The starting design is a 115-residue nanobody against the cell shape determination protein CcmA from unclassified Euryarchaeota.

Target: MKPHRDDIKLINDEFIIEQKSTIYYGILSPKNLYIKRGCTINGDVICEKKVYIENDNIIHGDVLSQGSSVVCSGTRIEGCLVSGVSIKVFDNVFVEGDILADGDISIGSVTAKRIEAMGDITITGEIKTKNIKAGGRIVSK

Starting nanobody: QVQLVESGGGLVQAGGSLRLSCAASGFTVSSHRMAWYRQAPGKEREWVAAILAVGDYIKYADSVKGRFTISRDNAKNTVYLQMNSLKPEDTAVYYCYVYLGESYWGQGTQVTVSA

Predicted structure:
């Protein structure tokens, strides 16, 4: 990872992308990564650990985490959202590609091409997808 | 006790091929996302490739796309990295990686590509 001086901070052994930042390349993070509200990331986000993406971000690529991912409302991902553990997606999230997790997926209202988990999928909002598949249970509330 | 053991590294001339293996124990590779990383002397660790347990998702770093292939053999609980068209800049220690609530790394296997 190659942080921009003012837009990226290291706090408590976690990288933080400051709100309303524009990152002109992808991010490769060896630590937990927090992307604050309203950023534009012009590449892939690849993280060795956990990724937390606050509201209203635009990511022009994939989000790929080895750990769990959380994606808050209003965020647009123009690739796939992929986790080696679990994924939590809030309401009004757009993923142009697939949402894939090796563990569980919990989603509010989301658009995605395919949603697939090895574990359970819990749905609490309206989803728009061509395919949904779980290794465990699919539960709609 | 999670353990990852890499093998298959060595010295090869540019344009050659090597296949790295990562034998896993303490968990099943079929159920988890696995990745390869590499680190050249004096450089930061670099992500190389990942393979997800679910779906058919595979992703490569741009620097190796089209030359390297990640795969797994679930019966052997092993992940592979087939490296073709090797270049001197591919010289590095290659590490297998998994995240199971915390990070686990193998000890690494050295790949040296001579001009």
């Amino acid at each position: 990872m190659k942080p921009h001086r003012d837009d990226i901070k290291l706090i408590n052994d976690e990288f933080i992308i400051e709100q309303k930042s524009t990152i002109y390349y992808g991010i490769l993070s060896p630590k937990n990564l927090y992307i604050k509200r309203g950023c534009t990331i012009n590449g892939d986000v690849i993280c060795e650990k956990k990724v937390y993406i606050e509201n209203d971000n635009i990511i022009h690529g994939d989000v790929l985490s080895q750990g769990s991912s959380v994606v808050c409302s209003g965020t647009r991902i123009e690739g796939c959202l992929v986790s080696g553990v679990s994924i939590k997606v809030f309401d009004n999230v757009f993923v142009e590609g697939d949402i894939l997790a090796d563990g569980d997926i919990s989603i509010g209202s989301v658009t995605a091409k395919r949603i697939e988990a090895m574990g359970d999928i819990t749905i609490t909002g309206e989803i728009k997808t061509k395919n949904i598949k779980a290794g465990g249970r699919i539960v709609s509330k | 006790q999670v353990q990852l053991v890499e093998s298959g590294g060595g010295l090869v001339q540019a344009g050659g091929s090597l296949r790295l293996s990562c034998a896993a124990s303490g968990f099943t590779v079929s159920s988890h996302r696995m990745a390869w990383y590499r680190q050249a002397p004096g450089k930061e660790r670099e992500w190389v490739a990942a393979i997800l347990a679910v779906g058919d998702y595979i992703k490569y770093a741009d620097s190796v796309k089209g030359r390297f292939t990640i795969s797994r053999d679930n019966a052997k609980n092993t992940v592979y990295l087939q490296m073709n068209s090797l270049k001197p800049e591919d010289t590095a220690v290659y590490y297998c990686y998994v995240y199971l609530g915390e990070s686990y790394w193998g000890q690494g296997t050295q790949v040296t590509v001579s001009a």

The nanobody's CDR2 lies across the target's hydrophobic Leu64, Val82 and Leu100, with CDR1 and CDR3 meeting at target Gln66 and framework residues gathering around target Glu48. Numbering is sequential along each chain, not by an antibody scheme. All structures and binding outcomes here are computed, with no experiment behind them. Each trial mutates the parent sequence, the best design so far, which changes only when beaten.

## Trial 1: two CDR3 tyrosines

p.Tyr97Arg/p.Tyr99Asn replaces two rings that touch target Gln66. If tested, it is expected to come out behind the parent sequence. No reliable pose emerges, suggesting that at least one ring matters.

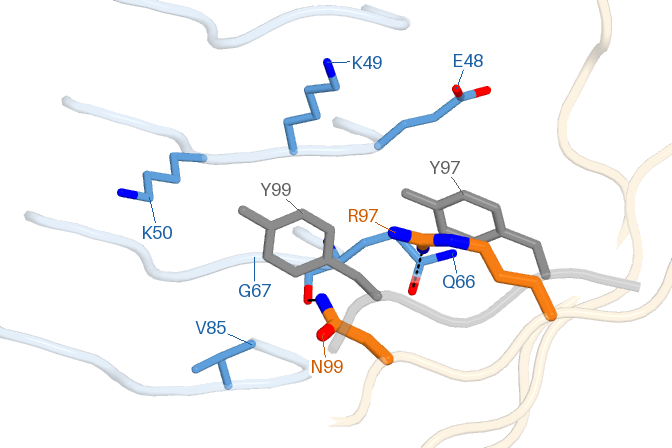
p.Tyr97Arg/p.Tyr99Asn near target Glu48 and Gln66, with old side chains gray, new ones orange and target residues blue. Throughout, dashed lines are the polar contacts of just the one model drawn; the description keeps to bonds found in a majority of the models.

## Trial 2: within CDR2

p.Val54Ala/p.Asp56Leu shortens a valine touching target Leu100 and Met118 and replaces an aspartate with no steady partner. The variant is predicted to bind less avidly than the parent sequence. Its placement is uncertain, leaving the cause open.

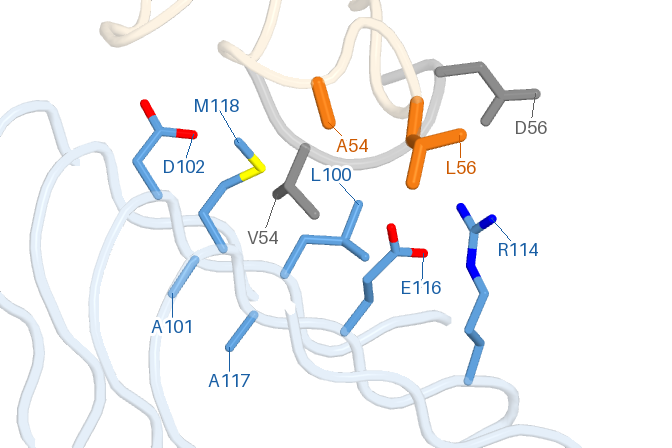
p.Val54Ala/p.Asp56Leu near target Leu100, Arg114 and Met118.

## Trial 3: all three loops

p.Arg33Lys/p.Leu52Arg/p.Ala53Asn/p.Tyr99Ser changes residues that together contact target Gln66, Val82 and Asp102. The predicted binding outlook is negative. The model finds no convincing pose, and the four effects cannot be separated.

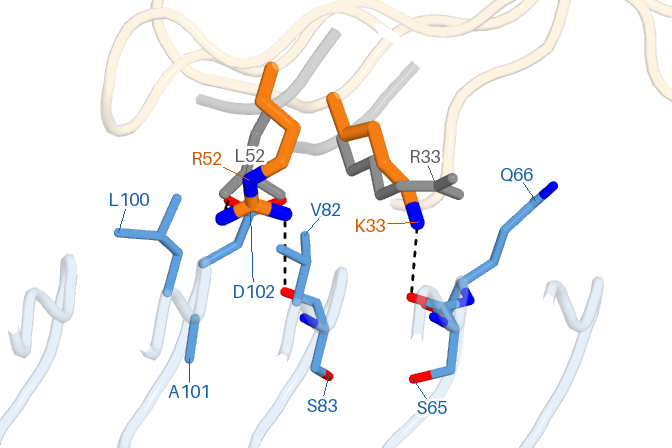
p.Arg33Lys/p.Leu52Arg near target Gln66, Val82 and Asp102.

## Trial 4: positions 31 and 52

p.Ser31Lys/p.Leu52Asn replaces a serine grazing target Asp102 and a leucine resting against target Val82, Leu100 and Asp102. In the model, the pair appears beneficial to binding and joins the parent sequence.

Binder Lys31 has no steady partner, and Asn52 only brushes the target. Binder Val54 loses several contacts, while Tyr97 gains packing against target Glu48 and Tyr99 against target Lys49. The nanobody may settle differently, but the contacts do not clearly explain the gain.

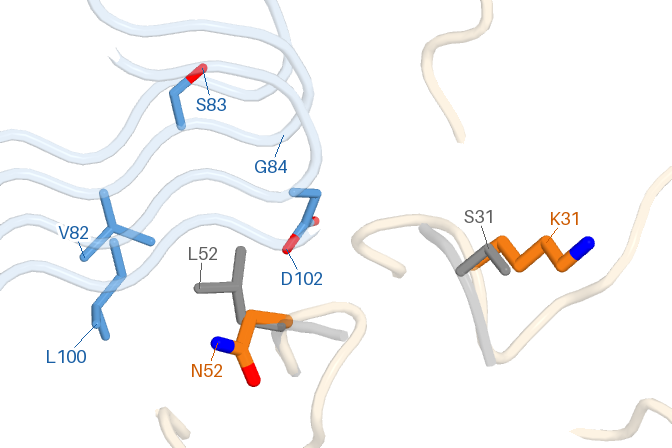
p.Ser31Lys/p.Leu52Asn near target Val82, Leu100 and Asp102.

## Trial 5: along CDR3

p.Tyr99Thr/p.Ser103Arg replaces a ring lying against target Lys49, Gln66 and Gly67, and a serine skimming that lysine. Modelled with the target, the variant is seemingly a much weaker binder. It has no dependable pose; lost packing or repulsion from the lysine could be responsible.

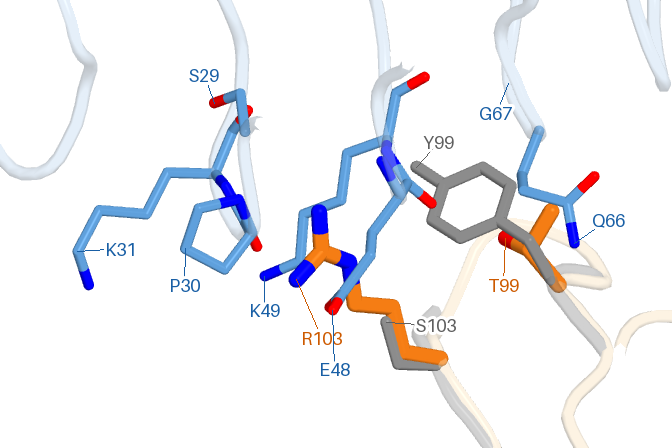
p.Tyr99Thr/p.Ser103Arg laid onto the parent's pose, near target Lys49 and Gln66.

## Trial 6: positions 30 and 57

p.Ser30Ile/p.Tyr57Leu changes a serine brushing target Met118 and a tyrosine that covers the hydrophobic patch and hydrogen-bonds to target Asp62. If tested, it is expected to fall far behind the parent sequence. The complex is poorly defined, perhaps because leucine cannot replace a broad, flat ring.

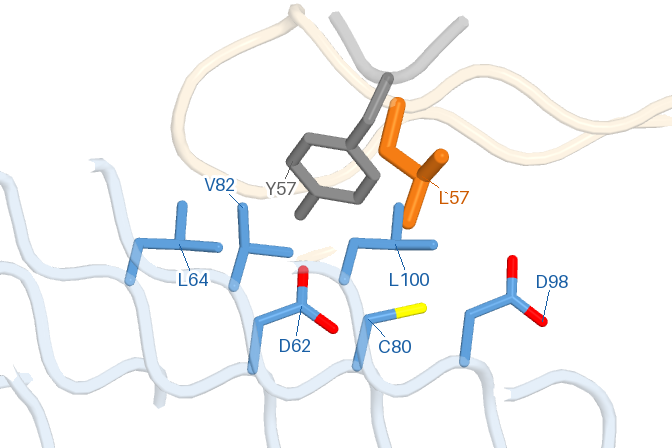
p.Tyr57Leu near target Asp62, Val82 and Leu100.

## Trial 7: positions 54 and 59

p.Val54Pro/p.Lys59Glu alters a valine touching target Met118 and a lysine salt-bridged to target Asp44 and Asp62. The variant is predicted to bind far less avidly than the parent sequence. No trustworthy pose results. Both aspartates would probably repel glutamate, and proline may also strain the loop.

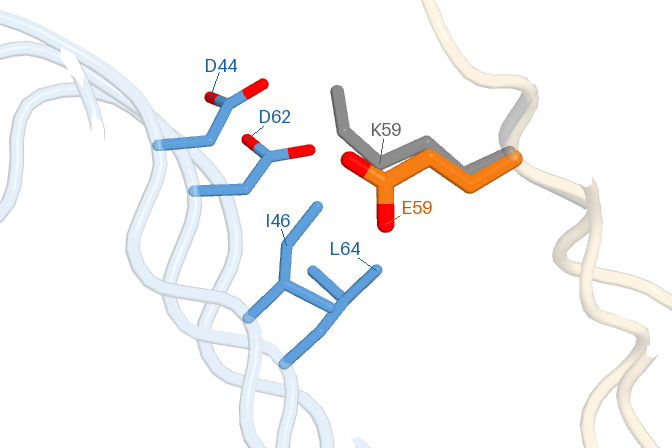
p.Lys59Glu laid onto the parent's pose, near target Asp44 and Asp62.

## Trial 8: positions 35 and 99

p.Ala35Phe/p.Tyr99Lys enlarges an alanine that just reaches target Gln66 and replaces the ring beside target Lys49. The computed binding outlook is strongly negative. Without a firm pose, crowding by phenylalanine and repulsion between lysines remain guesses.

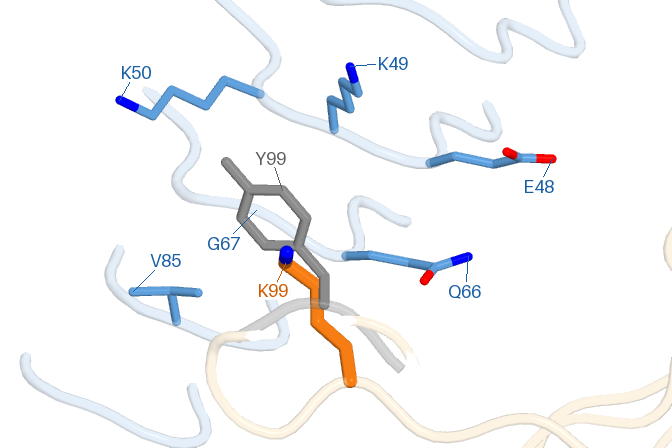
p.Tyr99Lys near target Lys49, Gln66 and Val85.

## Trial 9: positions 33 and 102

In p.Arg33Phe/p.Glu102Asp, the outgoing arginine touches target Leu64, Gln66 and Gly84, while the glutamate has no steady contact. The pair appears highly beneficial to predicted binding and is carried forward.

Binder Phe33 nestles against target Leu64, Val82, Ser83 and Gly84, with backbone hydrogen bonds to target Gln66 and Asp102. The binder's own Asp102 finds no lasting partner. An uncharged ring plausibly suits this hydrophobic patch, although neither mutation is tested alone.

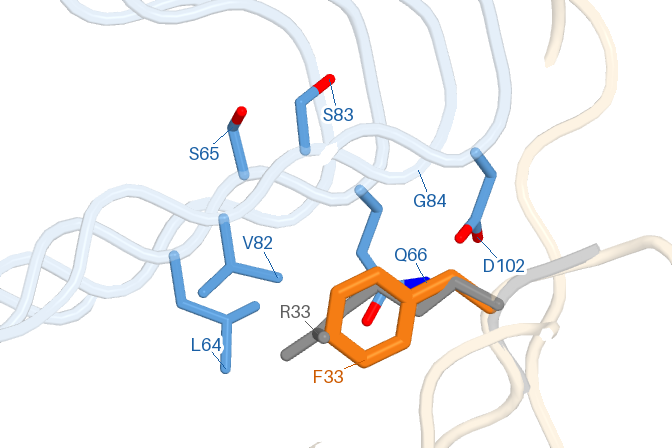
p.Arg33Phe near target Leu64, Val82 and Gly84.

## Trial 10: positions 59 and 97

p.Lys59Glu/p.Tyr97Leu changes the lysine bridging target Asp44 and Asp62, and a tyrosine hydrogen-bonded to the backbone of target Glu48. The modelled variant is seemingly a much weaker binder. As in trial 7, no clear pose forms, which fits repulsion between acidic side chains.

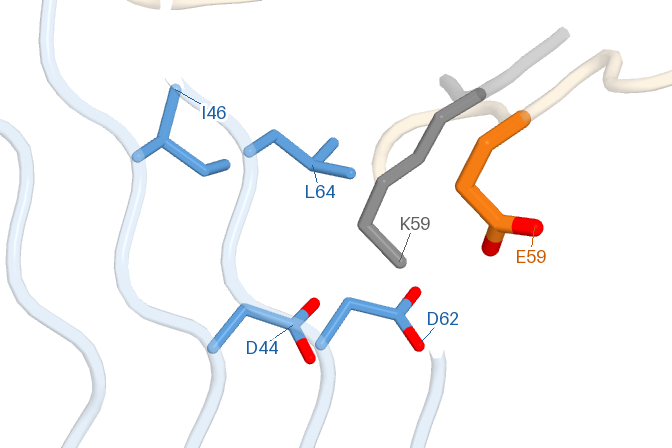
p.Lys59Glu near target Asp44 and Asp62.

## Trial 11: positions 57 and 99

p.Tyr57Ile/p.Tyr99Gln removes one ring from target Val82 and Leu100 and another from target Gln66 and Val85. If tested, it is expected to trail the parent sequence by a wide margin. Its position is unresolved, possibly because two loops lose aromatic packing together.

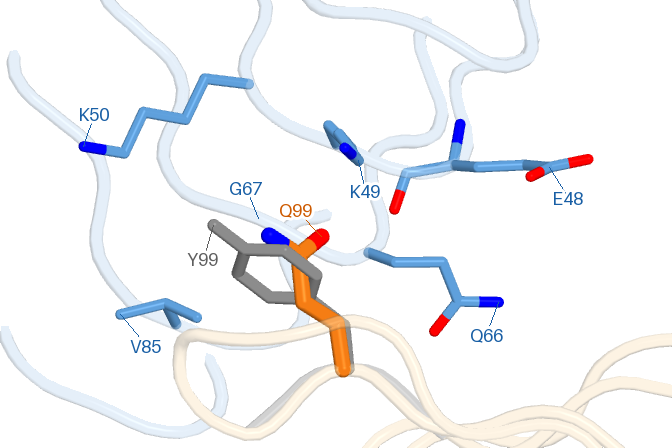
p.Tyr99Gln near target Lys49, Gln66 and Val85.

## Trial 12: positions 53 and 97

p.Ala53Val/p.Tyr97Leu replaces an alanine against target Asp102 and Met118, and the tyrosine against target Glu48 and Gln66. The variant is predicted to bind less avidly than the parent sequence.

Binder Leu97 keeps the packing but not the hydrogen bond, and Val53 no longer touches target Met118. These losses may outweigh a new salt bridge from binder Asp102 to target Lys49.

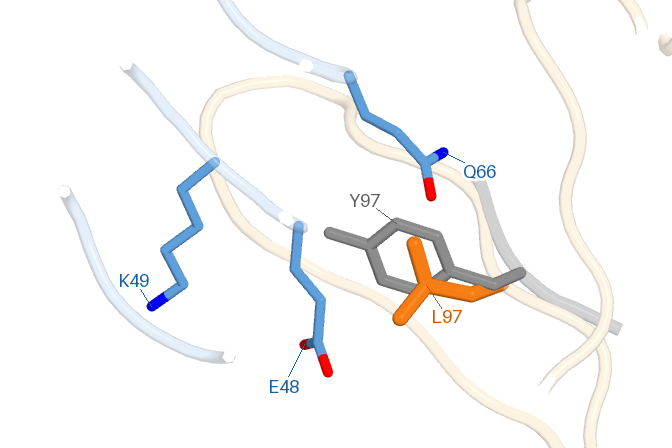
p.Tyr97Leu near target Glu48, Lys49 and Gln66.

## Trial 13: positions 33 and 57

p.Phe33Val/p.Tyr57Glu exchanges two rings that share target Leu64 and Val82. The predicted binding outlook is sharply negative. No credible pose appears. Burying a charge near target Asp62 is probably costly, and valine may be too short to replace the phenylalanine.

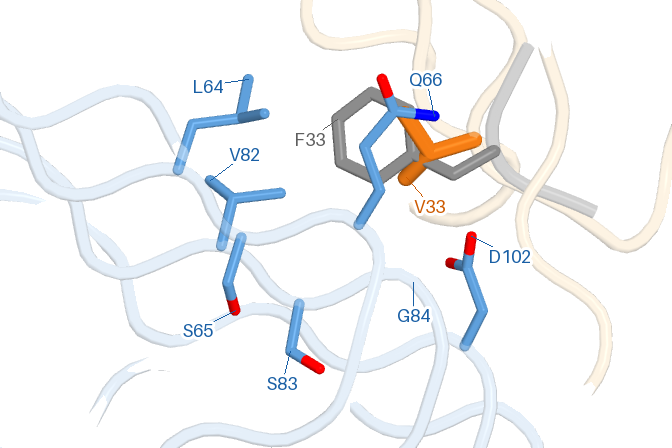
p.Phe33Val near target Leu64, Gln66 and Val82.

## Trial 14: positions 53 and 57

p.Ala53His/p.Tyr57Met changes the alanine beside target Asp102 and the tyrosine spanning target Asp62 and Leu100. The pair appears very detrimental to modelled binding.

Binder His53 hydrogen-bonds to target Asp102, while Met57 loses both the hydrogen bond to target Asp62 and the contact with target Leu100. A flexible chain may cover this patch less well than a ring.

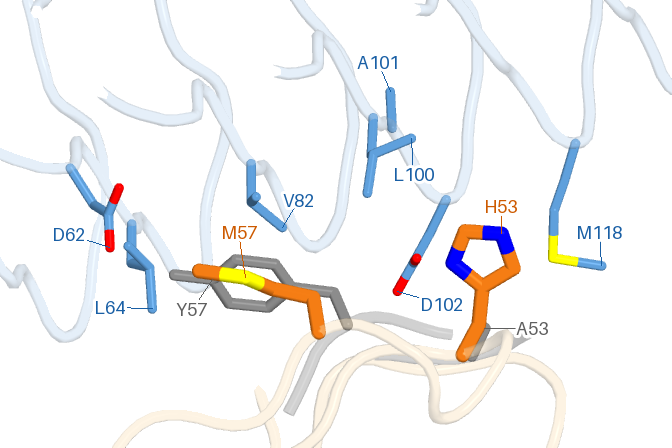
p.Ala53His/p.Tyr57Met near target Asp62, Leu100 and Asp102.

## Trial 15: positions 33, 52, 58 and 102

p.Phe33Arg/p.Asn52Ala/p.Ile58Thr/p.Asp102Glu changes the ring on target Val82 and Ser83, plus three residues with little or no contact. Modelled in complex, the variant is seemingly a far weaker binder.

Binder Arg33 resumes its earlier contacts, missing target Val82 and Ser83, and binder Asp56 loses a salt bridge to target Arg114. Undoing trial 9 is a likely cause, though the other mutations may contribute.

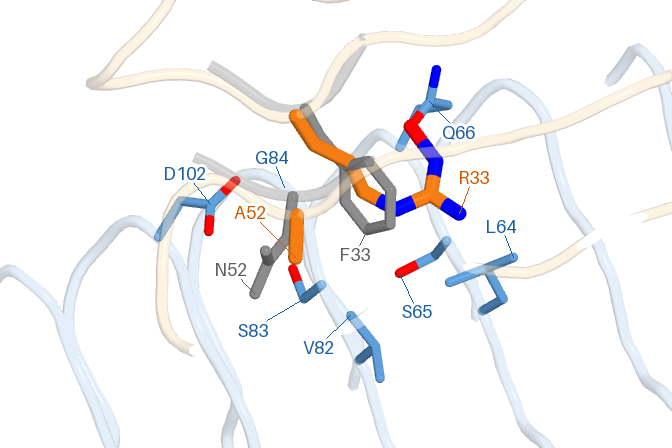
p.Phe33Arg/p.Asn52Ala near target Gln66, Val82 and Asp102.

## Trial 16: positions 33, 52, 54 and 57

p.Phe33Ile/p.Asn52Ala/p.Val54Ala/p.Tyr57Phe alters both rings on target Val82, an asparagine grazing target Leu100 and a valine touching target Met118. If tested, it is expected to come out ahead of the parent sequence, which it replaces.

Binder Ile33 keeps both backbone hydrogen bonds and touches target Gln66, Ser83 and Gly84. Binder Phe57 covers target Cys80, Val82 and Leu100, so the hydroxyl seems dispensable here. Binder Ala54 gains target Leu100, Ala101 and a backbone hydrogen bond to target Asp102, while Gly55 forms one to target Glu116. Smaller side chains may let CDR2 sit closer, but both alanines also occur in losing variants, so credit belongs to the combination.

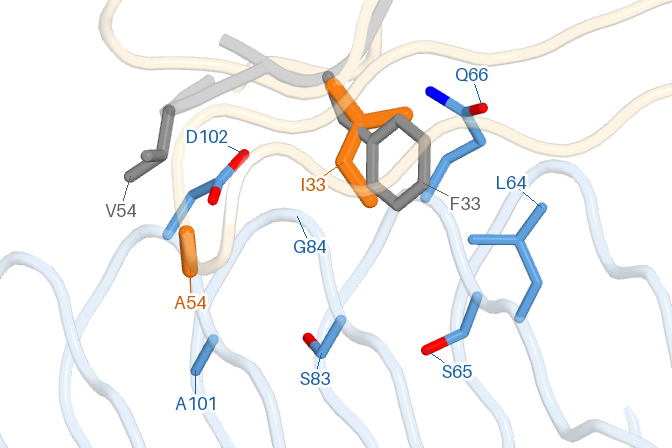
p.Phe33Ile/p.Val54Ala near target Gln66, Ala101 and Asp102.

## What this target wants

The best design comes from trial 16, with a confidently modelled interface and predicted binding far better than at the start. It carries p.Ser31Lys/p.Arg33Ile/p.Leu52Ala/p.Val54Ala/p.Tyr57Phe/p.Glu102Asp.

Final nanobody: QVQLVESGGGLVQAGGSLRLSCAASGFTVSKHIMAWYRQAPGKEREWVAAIAAAGDFIKYADSVKGRFTISRDNAKNTVYLQMNSLKPEDTAVYYCYVYLGDSYWGQGTQVTVSA

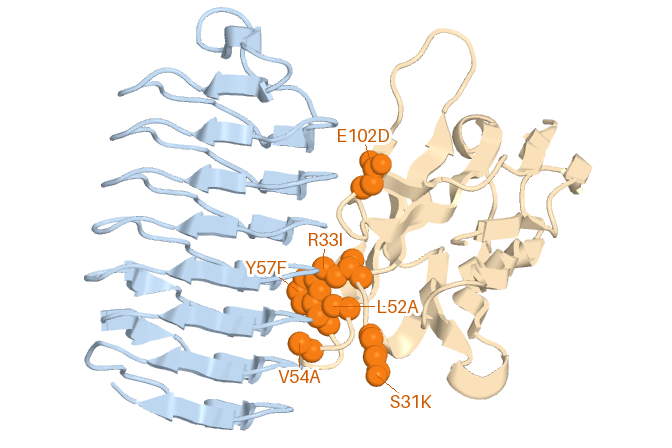
The final complex, with the target pale blue, the binder pale orange and side chains that differ from the start as orange spheres.

On the binder, the predictions favor a sizeable hydrophobic residue at 33, an aromatic ring at 57 and small residues at 52 to 54, where the loop makes backbone hydrogen bonds to target Asp102. They favor keeping Lys59 between the target's aspartates, and tyrosines at 97 and 99. The framework's Tyr37, Glu44, Arg45, Trp47 and Trp105 also contact the target but are never varied.

Because mutations always come in groups, single-position lessons remain inferences. Still, the predictions argue against acidic residues at binder positions 57 and 59, a return to positive charge at 33, and non-aromatic replacements at 57, 97 or 99.